The starting design is a 75-residue helical minibinder, set against a SnoaL-like domain-containing protein. All structures and binding effects described here are computed predictions, not experimental measurements.

Target sequence: MAPVYRAVAPPGDSSQGIVGARRPPQSRGMNLNDLTDRYVAVWSEPDADRRRAAIRELWADDAVHVLQAPLELREAAAGLGFDQLVLEARGHAELESRVTRAYQEFVAPGTFVFQAAGAAERLREVVKFRWVMVPRDGGDPVGAGLEFLVLGPDGRIVSDYQFIEG

Starting binder: MTIEEMAERRRERLEERREETEERIDELDDDDDEERRERLERIVELIETLMEFLDEDPIYAVYGWFMYEVIDQLE

Structure prediction before any mutation:
Amino acid sequence: MAPVYRAVAPPGDSSQGIVGARRPPQSRGMNLNDLTDRYVAVWSEPDADRRRAAIRELWADDAVHVLQAPLELREAAAGLGFDQLVLEARGHAELESRVTRAYQEFVAPGTFVFQAAGAAERLREVVKFRWVMVPRDGGDPVGAGLEFLVLGPDGRIVSDYQFIEG
Amino acid sequence: MTIEEMAERRRERLEERREETEERIDELDDDDDEERRERLERIVELIETLMEFLDEDPIYAVYGWFMYEVIDQLE
Repeated sequence: MAPVYRAVAPPGDSSQGIVGARRPPQSRGMNLNDLTDRYVAVWSEPDADRRRAAIRELWADDAVHVLQAPLELREAAAGLGFDQLVLEARGHAELESRVTRAYQEFVAPGTFVFQAAGAAERLREVVKFRWVMVPRDGGDPVGAGLEFLVLGPDGRIVSDYQFIEG
Repeated sequence: MTIEEMAERRRERLEERREETEERIDELDDDDDEERRERLERIVELIETLMEFLDEDPIYAVYGWFMYEVIDQLE
């Protein structure tokens, strides 16, 4: 039985968000489309120097990225006594390692691409948006997630919560 | 690269990781390290379970990044 989100059109996919969620320009504040575009792009950036620079521009110096493992991995870990699993990367060095590894494992082989799905929303300092992982040669998404970005005073991400749907 | 090829690479990397963890277990000689030894042994069991996922269905290769992040966090 396949454990991965596979066959369903993603809720709030990026094409629907672009068309159905037209927003007025952010003339005096944060541009959400710019933020989420830059965010998604860093996970697919092939140039190591540009990837590193983008990470420093996106995340605050002491930012944390908290990653949810897929359900089946969490269940396997819990069955072996690891039921308080927290996948945290703190600071630019650990974030660079995590993002680089994701790029190398998902994007560099030419198998998948990441795409924003649906419209981004902001509530106070928190930005919420969905994303999908799709096969490069077509087909239904094989992965999806929900991102919550907590922004600091300078507009950089202080906390990043990545939920895996499925 | 196909998902089947990815699964083979993930499995190979997990096997290397298991061997590294088993070496750490072998380096523990002190009975005062019993909790640490038991924890490392459970990590070896987790790695073996993840390898079994890949043996059951190559689609589990899409979890490869998460598998590595989980193991790194637990060690």

The binder's third helix supplies much of the interface. Its Trp65 and Phe66 lie against target Leu67 and neighbouring side chains, while its Glu69 forms salt bridges with target Arg98 and Arg101. The second helix covers target Leu73, Ala76, Leu80 and Phe82, and the first reaches target Glu105 and Phe112. Each trial makes substitutions in the best binder so far, the parent sequence.

Trial 1 combines p.Met6Leu, p.Glu69Ala and p.Leu74Phe. Met6 touches target Thr111 and Phe112, Glu69 pairs with the target arginines, and Leu74 rests on target Phe82 and Leu85. If these substitutions go ahead, the parent sequence is predicted to remain the better binder. Leu6 and Phe74 keep the old partners, but Ala69 exchanges its salt bridges for contact with target Leu87, a plausible source of the loss.

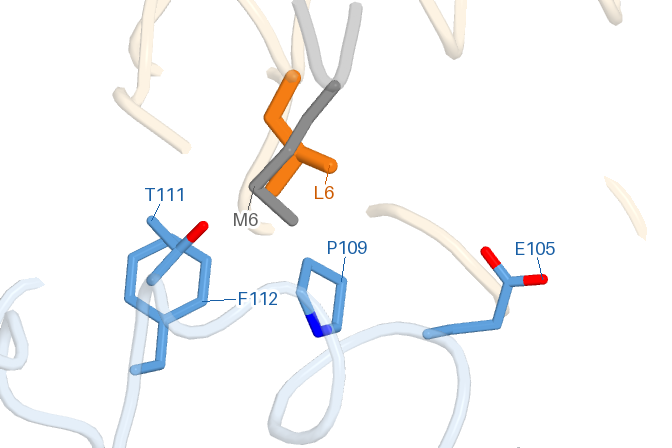
The p.Met6Leu site, with the old side chain gray, the new one orange, and target Pro109, Thr111 and Phe112 blue. These views use one predicted model apiece and draw its polar contacts as dashes; the text counts only contacts that most of the models share.

Trial 2 pairs p.Ile3Val with p.Phe66Tyr. Ile3 meets target Phe112, and Phe66 meets target Leu67, Pro70 and Ile164. Relative to the parent sequence, the variant is expected to bind about the same, and it is not kept. The shorter Val3 has no lasting contact, while Tyr66 preserves the ring's partners, suggesting room for a hydroxyl.

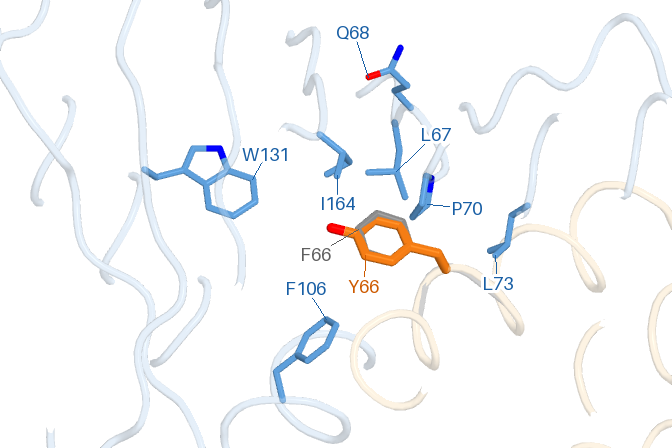
Substitution p.Phe66Tyr among target Leu67, Pro70 and Ile164.

Trial 3 makes p.Met1Leu and p.Arg42Ala. Met1 has backbone hydrogen bonds with target Pro109 and Thr111, and Arg42 leans on target Phe82. The computed outcome is negative for binding. Leu1 still touches Pro109 but loses that hydrogen bond, and Ala42 offers Phe82 a smaller side chain. Either could be responsible.

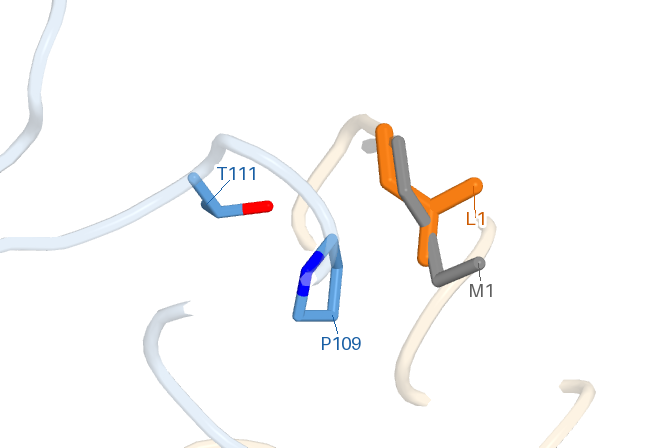
Substitution p.Met1Leu beside target Pro109 and Thr111.

Trial 4 brings p.Glu45Tyr, p.Glu69Ala and p.Leu74Ile. On the target, Glu45 touches Leu80, Glu69 the arginines, and Leu74 both Phe82 and Leu85. Introduced together, they impair predicted binding. Tyr45 and Ile74 retain those partners, whereas Ala69 only grazes target Leu87. Lost charge pairing is again the likely cost.

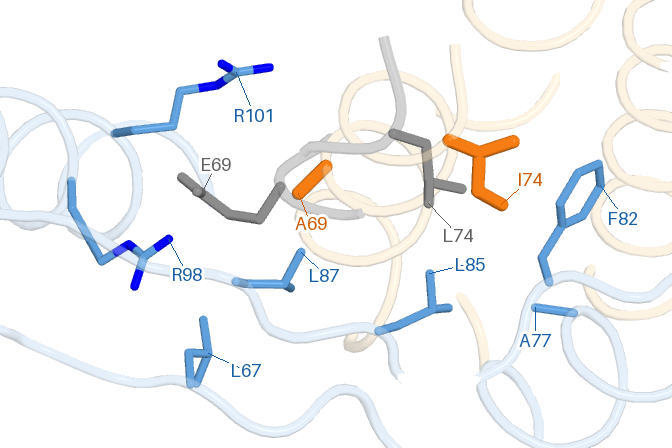
Substitutions p.Leu74Ile and p.Glu69Ala with target Phe82, Leu85, Arg98 and Arg101.

Trial 5 joins p.Met67Glu to p.Leu74Gln. Met67 brushes target Leu73, and Leu74 covers target Phe82 and Leu85. Should both be made, the parent sequence is expected to be by far the better binder. Glu67 still skims Leu73, and Gln74 loses Leu85. Polar groups probably suit these greasy surfaces poorly, since they shed water without finding a compensating partner.

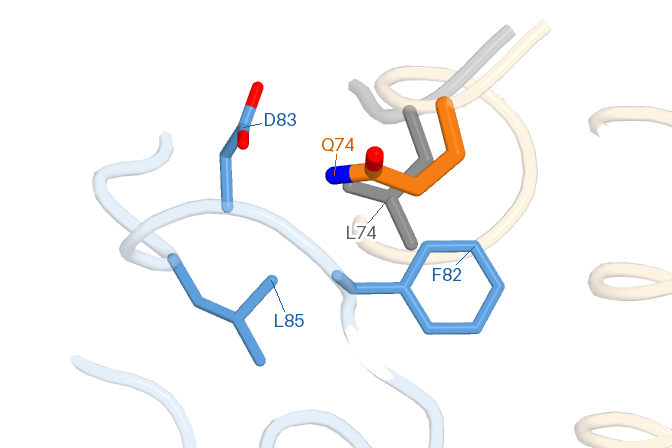
Substitution p.Leu74Gln near target Phe82 and Leu85.

Trial 6 tests p.Tyr63Lys and p.Glu69Tyr. Tyr63 lies against target Pro70, Glu72 and Leu73, hydrogen bonding to Glu72, while Glu69 bridges the target arginines. Compared with the parent sequence, predicted binding is far worse. Lys63 scarcely reaches Pro70. Tyr69 touches target Leu67 and Arg101 and bonds to the Arg98 backbone, but binder Trp65 loses target Trp43, Leu67 and Arg98. Aromatic packing and charge pairing appear to suffer together.

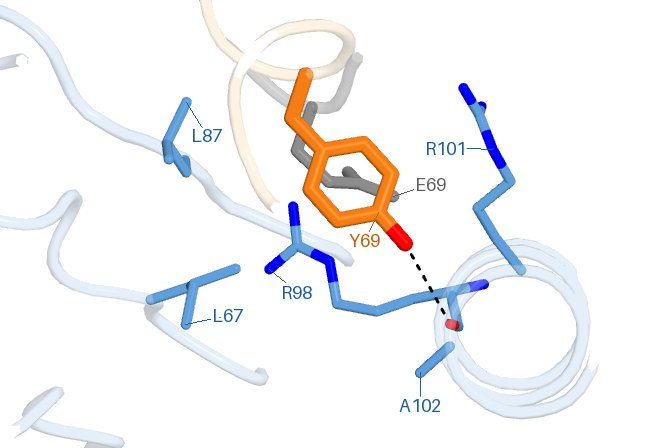
Substitution p.Glu69Tyr with target Leu67, Arg98 and Arg101.

Trial 7 places p.Ile3Tyr and p.Arg13Tyr in the first helix. Ile3 touches target Phe112, and Arg13 pairs with target Glu105 while sitting near the like-charged target Arg101. The computed outcome is positive for binding, and this becomes the parent sequence. Tyr3 rests on Phe112, and Tyr13 lightly touches Arg101. Ring-to-ring packing, relief of repulsion, or both may outweigh the lost salt bridge.

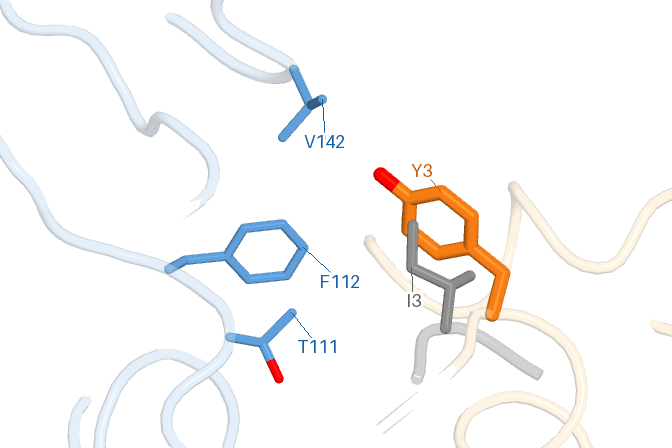
Substitution p.Ile3Tyr beside target Thr111, Phe112 and Val142.

Trial 8 combines p.Ile59Phe, p.Tyr63Met and p.Glu69Asp. Ile59 has no consistent partner, Tyr63 sits by target Pro70 and Leu73, and Glu69 holds the target arginines. In this binder, the set greatly impairs modelled binding. The pose shifts: Phe59 reaches target Pro70 and Ile164, Met63 moves to target Trp131, Gly143 and Ile164, and Asp69 keeps its bridge to target Arg98 but not Arg101. The new contacts apparently fail to repay the disrupted ones.

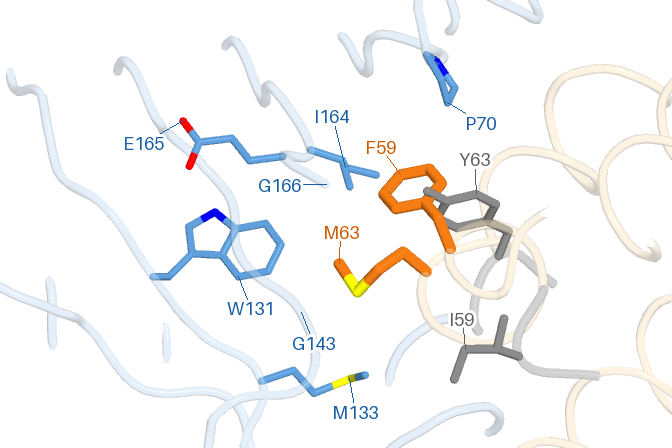
Substitutions p.Tyr63Met and p.Ile59Phe with target Pro70, Trp131 and Ile164.

Trial 9 makes p.Glu45Ala, p.Phe66Tyr and p.Val70Ile. Glu45 touches target Leu80; Phe66 touches target Leu67, Pro70 and Ile164; and Val70 touches target Leu85 and Leu87. If these go ahead, the parent sequence is predicted to be outperformed, so all are carried forward. Ala45 keeps Leu80, Tyr66 adds target Ala69, and Ile70 reaches target Leu73, against which binder Met67 also settles. Fuller hydrophobic packing is a reasonable explanation, though no substitution is isolated, and Tyr66 was also part of the neutral trial 2.

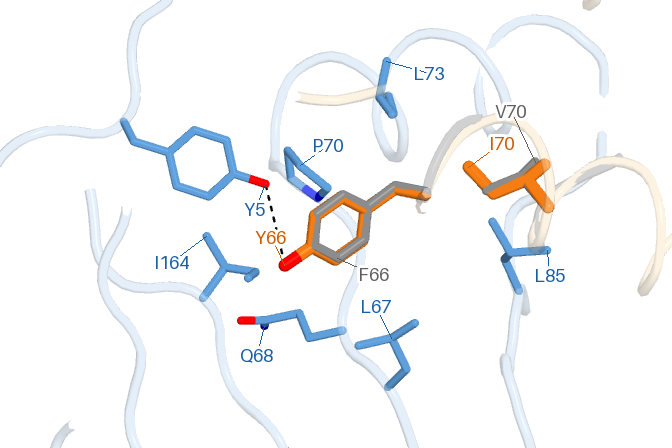
Substitutions p.Phe66Tyr and p.Val70Ile among target Leu67, Pro70, Leu73 and Leu85.

Trial 10 pairs p.Tyr60Trp with p.Tyr66Leu. Tyr60 grazes target Glu72, and Tyr66 spans target Leu67, Ala69, Pro70 and Ile164. Relative to the parent sequence, the pair is expected to bind far worse. Trp60 lies against target Glu72 and Leu73, but Leu66 loses Ala69 and binder Met67 loses Leu73. Leucine may fill the ring's space poorly, or the tryptophan may disturb nearby packing.

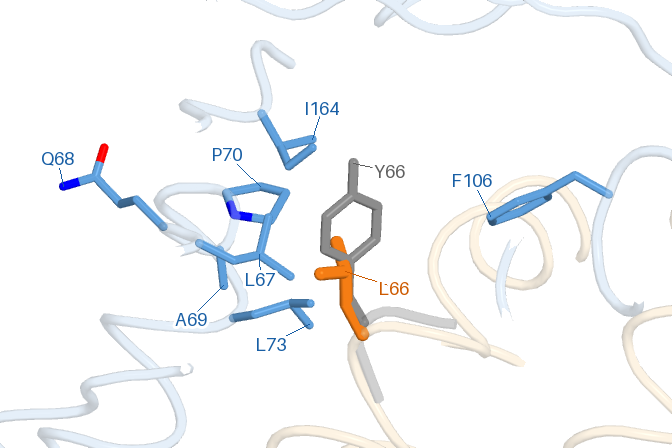
Substitution p.Tyr66Leu with target Leu67, Ala69, Pro70 and Ile164.

Trial 11 introduces p.Thr49Lys and p.Gln73Lys. Thr49 skims target Ala76 and Leu80, while Gln73 touches target Val86 and Leu87 and bonds to the Val86 backbone. The computed outcome is about flat for binding, and the parent sequence stays. Lys49 brushes Ala76, and Lys73 keeps only Leu87, suggesting that the hydrogen bond is dispensable.

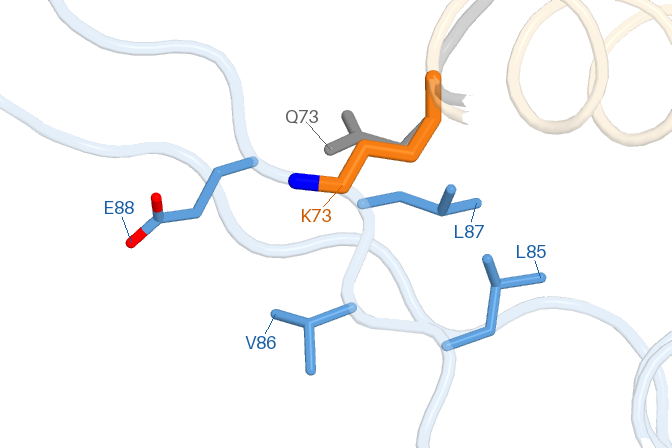
Substitution p.Gln73Lys beside target Val86, Leu87 and Glu88.

Trial 12 brings p.Val62Trp, p.Trp65Ile and p.Glu69Tyr. Val62 lightly meets target Phe106, Phe112 and Met133. Trp65 lies among target Trp43, Leu67, Arg98, Arg101, Ala102 and Phe106, and Glu69 engages target Leu67 and the arginines. When introduced, they sharply impair predicted binding. Trp62 extends to target Trp131 and Ile164, but Ile65 loses Trp43, Leu67 and Arg98, and Tyr69 cannot form salt bridges. Bulk at binder position 62 seems a poor exchange for these central interactions.

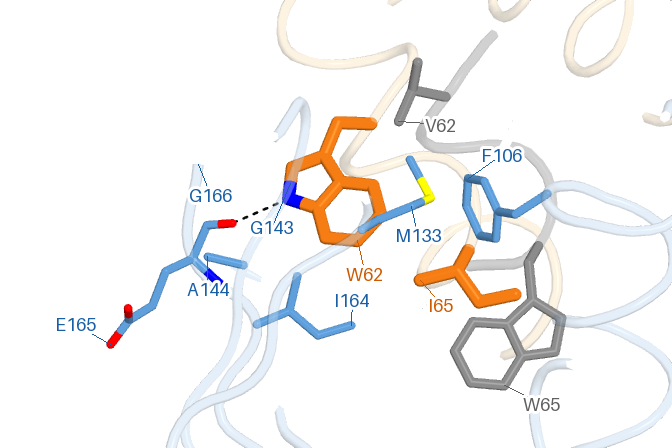
Substitutions p.Trp65Ile and p.Val62Trp with target Phe106, Met133 and Ile164.

Trial 13 tests p.Val62Phe and p.Glu69Asp, again replacing the valine near target Met133 and the glutamate at the target arginines. If both are made, the parent sequence is predicted to bind far better than the variant. Phe62 gains target Gly143 and Ile164, and Asp69 keeps the salt bridges but leaves target Leu67. Elsewhere, binder Tyr63 loses target Leu73 and binder Trp65 loses target Arg101. The larger ring or shorter acid may unsettle the helix despite intact charge pairing.

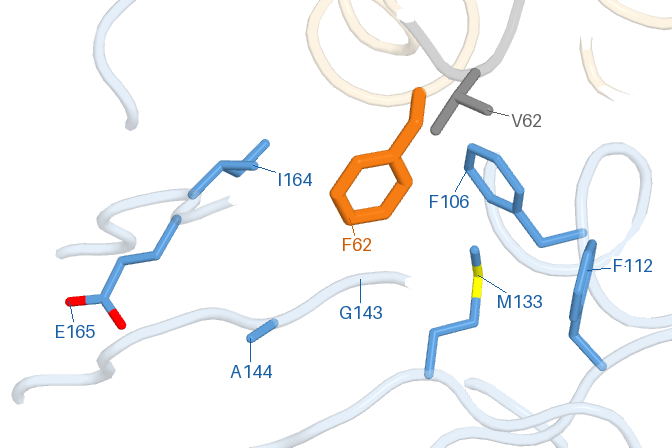
Substitution p.Val62Phe among target Phe106, Met133, Gly143 and Ile164.

Trial 14 combines p.Leu46Phe, p.Tyr66Asp and p.Leu74Val. Leu46 covers target Ala76, Ala77 and Leu80, Tyr66 occupies the patch around target Pro70, and Leu74 meets target Phe82 and Leu85. Against the parent sequence, modelled binding is worse. Phe46 keeps the same partners, but Asp66 retains only Pro70 and Val74 only Phe82. Reduced hydrophobic coverage probably contributes.

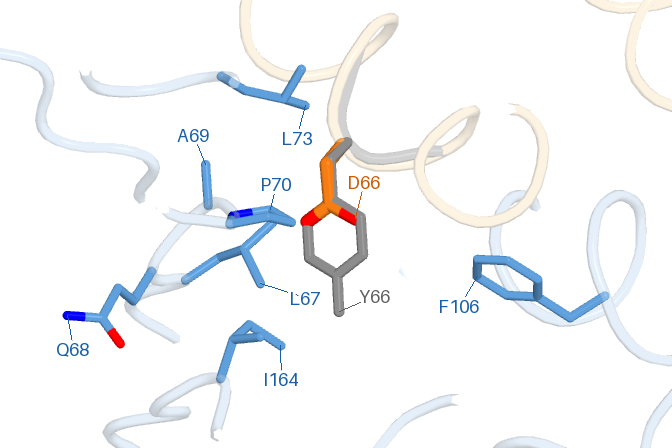
Substitution p.Tyr66Asp with target Leu67, Pro70 and Ile164.

Trial 15 makes p.Ile43Val, p.Val62Met and p.Trp65Asp. Ile43 touches target Phe82, Val62 sits loosely by target Phe112 and Met133, and Trp65 fills the site including target Trp43 and Leu67. The computed outcome is negative for binding. Val43 keeps Phe82 and Met62 settles against Phe112 and Met133, while Asp65 retains only target Arg101 and Phe106. Losing the broad indole ring is the likeliest cause.

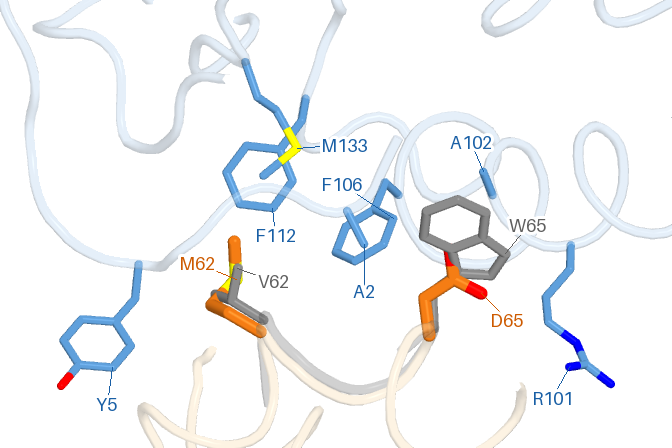
Substitutions p.Trp65Asp and p.Val62Met near target Arg101, Phe106, Phe112 and Met133.

Trial 16 joins p.Ile43Asn, p.Tyr63Gln and p.Tyr66Phe. Ile43 meets target Phe82; Tyr63 meets target Tyr5, Pro70 and Leu73; and Tyr66 covers the patch including target Ala69. Placed in this binder, they impair predicted binding. Asn43 hardly reaches Phe82, Gln63 loses Tyr5 while hydrogen bonding to target Glu72, and Phe66 loses Ala69. The new bond seemingly does not offset the thinner packing.

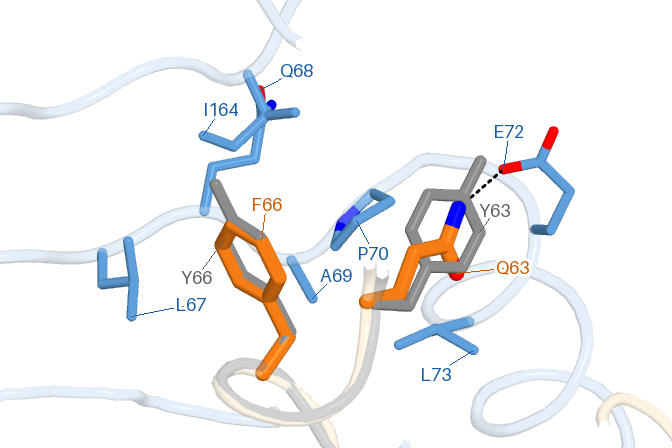
Substitutions p.Tyr66Phe and p.Tyr63Gln with target Ala69, Pro70, Glu72 and Leu73.

The best design overall comes from trial 9 and carries p.Ile3Tyr, p.Arg13Tyr, p.Glu45Ala, p.Phe66Tyr and p.Val70Ile. It is predicted to bind far better than the start, and its interface is modelled with confidence.

Final binder: MTYEEMAERRREYLEERREETEERIDELDDDDDEERRERLERIVALIETLMEFLDEDPIYAVYGWYMYEIIDQLE

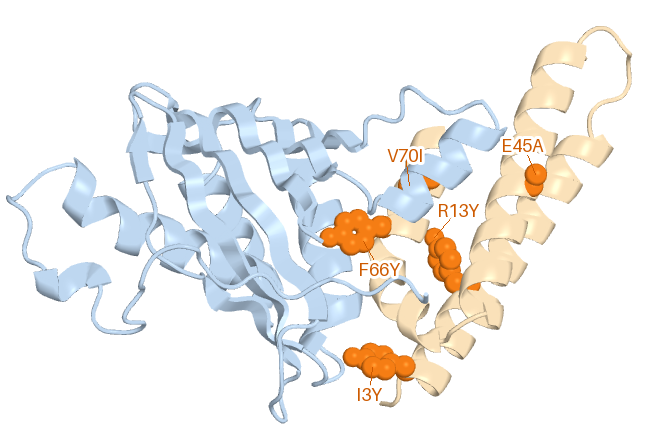
The whole final complex, with the target pale blue, the binder pale orange, and side chains that differ from the start as orange spheres.

For this target, the predictions favor a third helix that combines broad rings with a well-placed acid, although every trial changes several residues and each positional preference is therefore an inference. The binder's core is Trp65 against target Trp43, Leu67 and Phe106, Tyr63 and an aromatic residue 66 around target Pro70, and Glu69 facing target Arg98 and Arg101. Binder Ile70 and Leu74 extend hydrophobic coverage over target Leu73, Phe82, Leu85 and Leu87, supported by binder Ile43, Leu46 and Phe53. In the first helix, the predictions favor an aromatic residue 3 together with an uncharged residue 13, while binder positions 49 and 73 appear to tolerate lysine.

The predictions disfavor designs that replace binder Glu69, even with aspartate, remove the rings at 63, 65 or 66, enlarge Val62, or put polar side chains at 43, 67 or 74. Added contacts look most promising when they leave the aromatic core and its neighbouring salt bridges in place.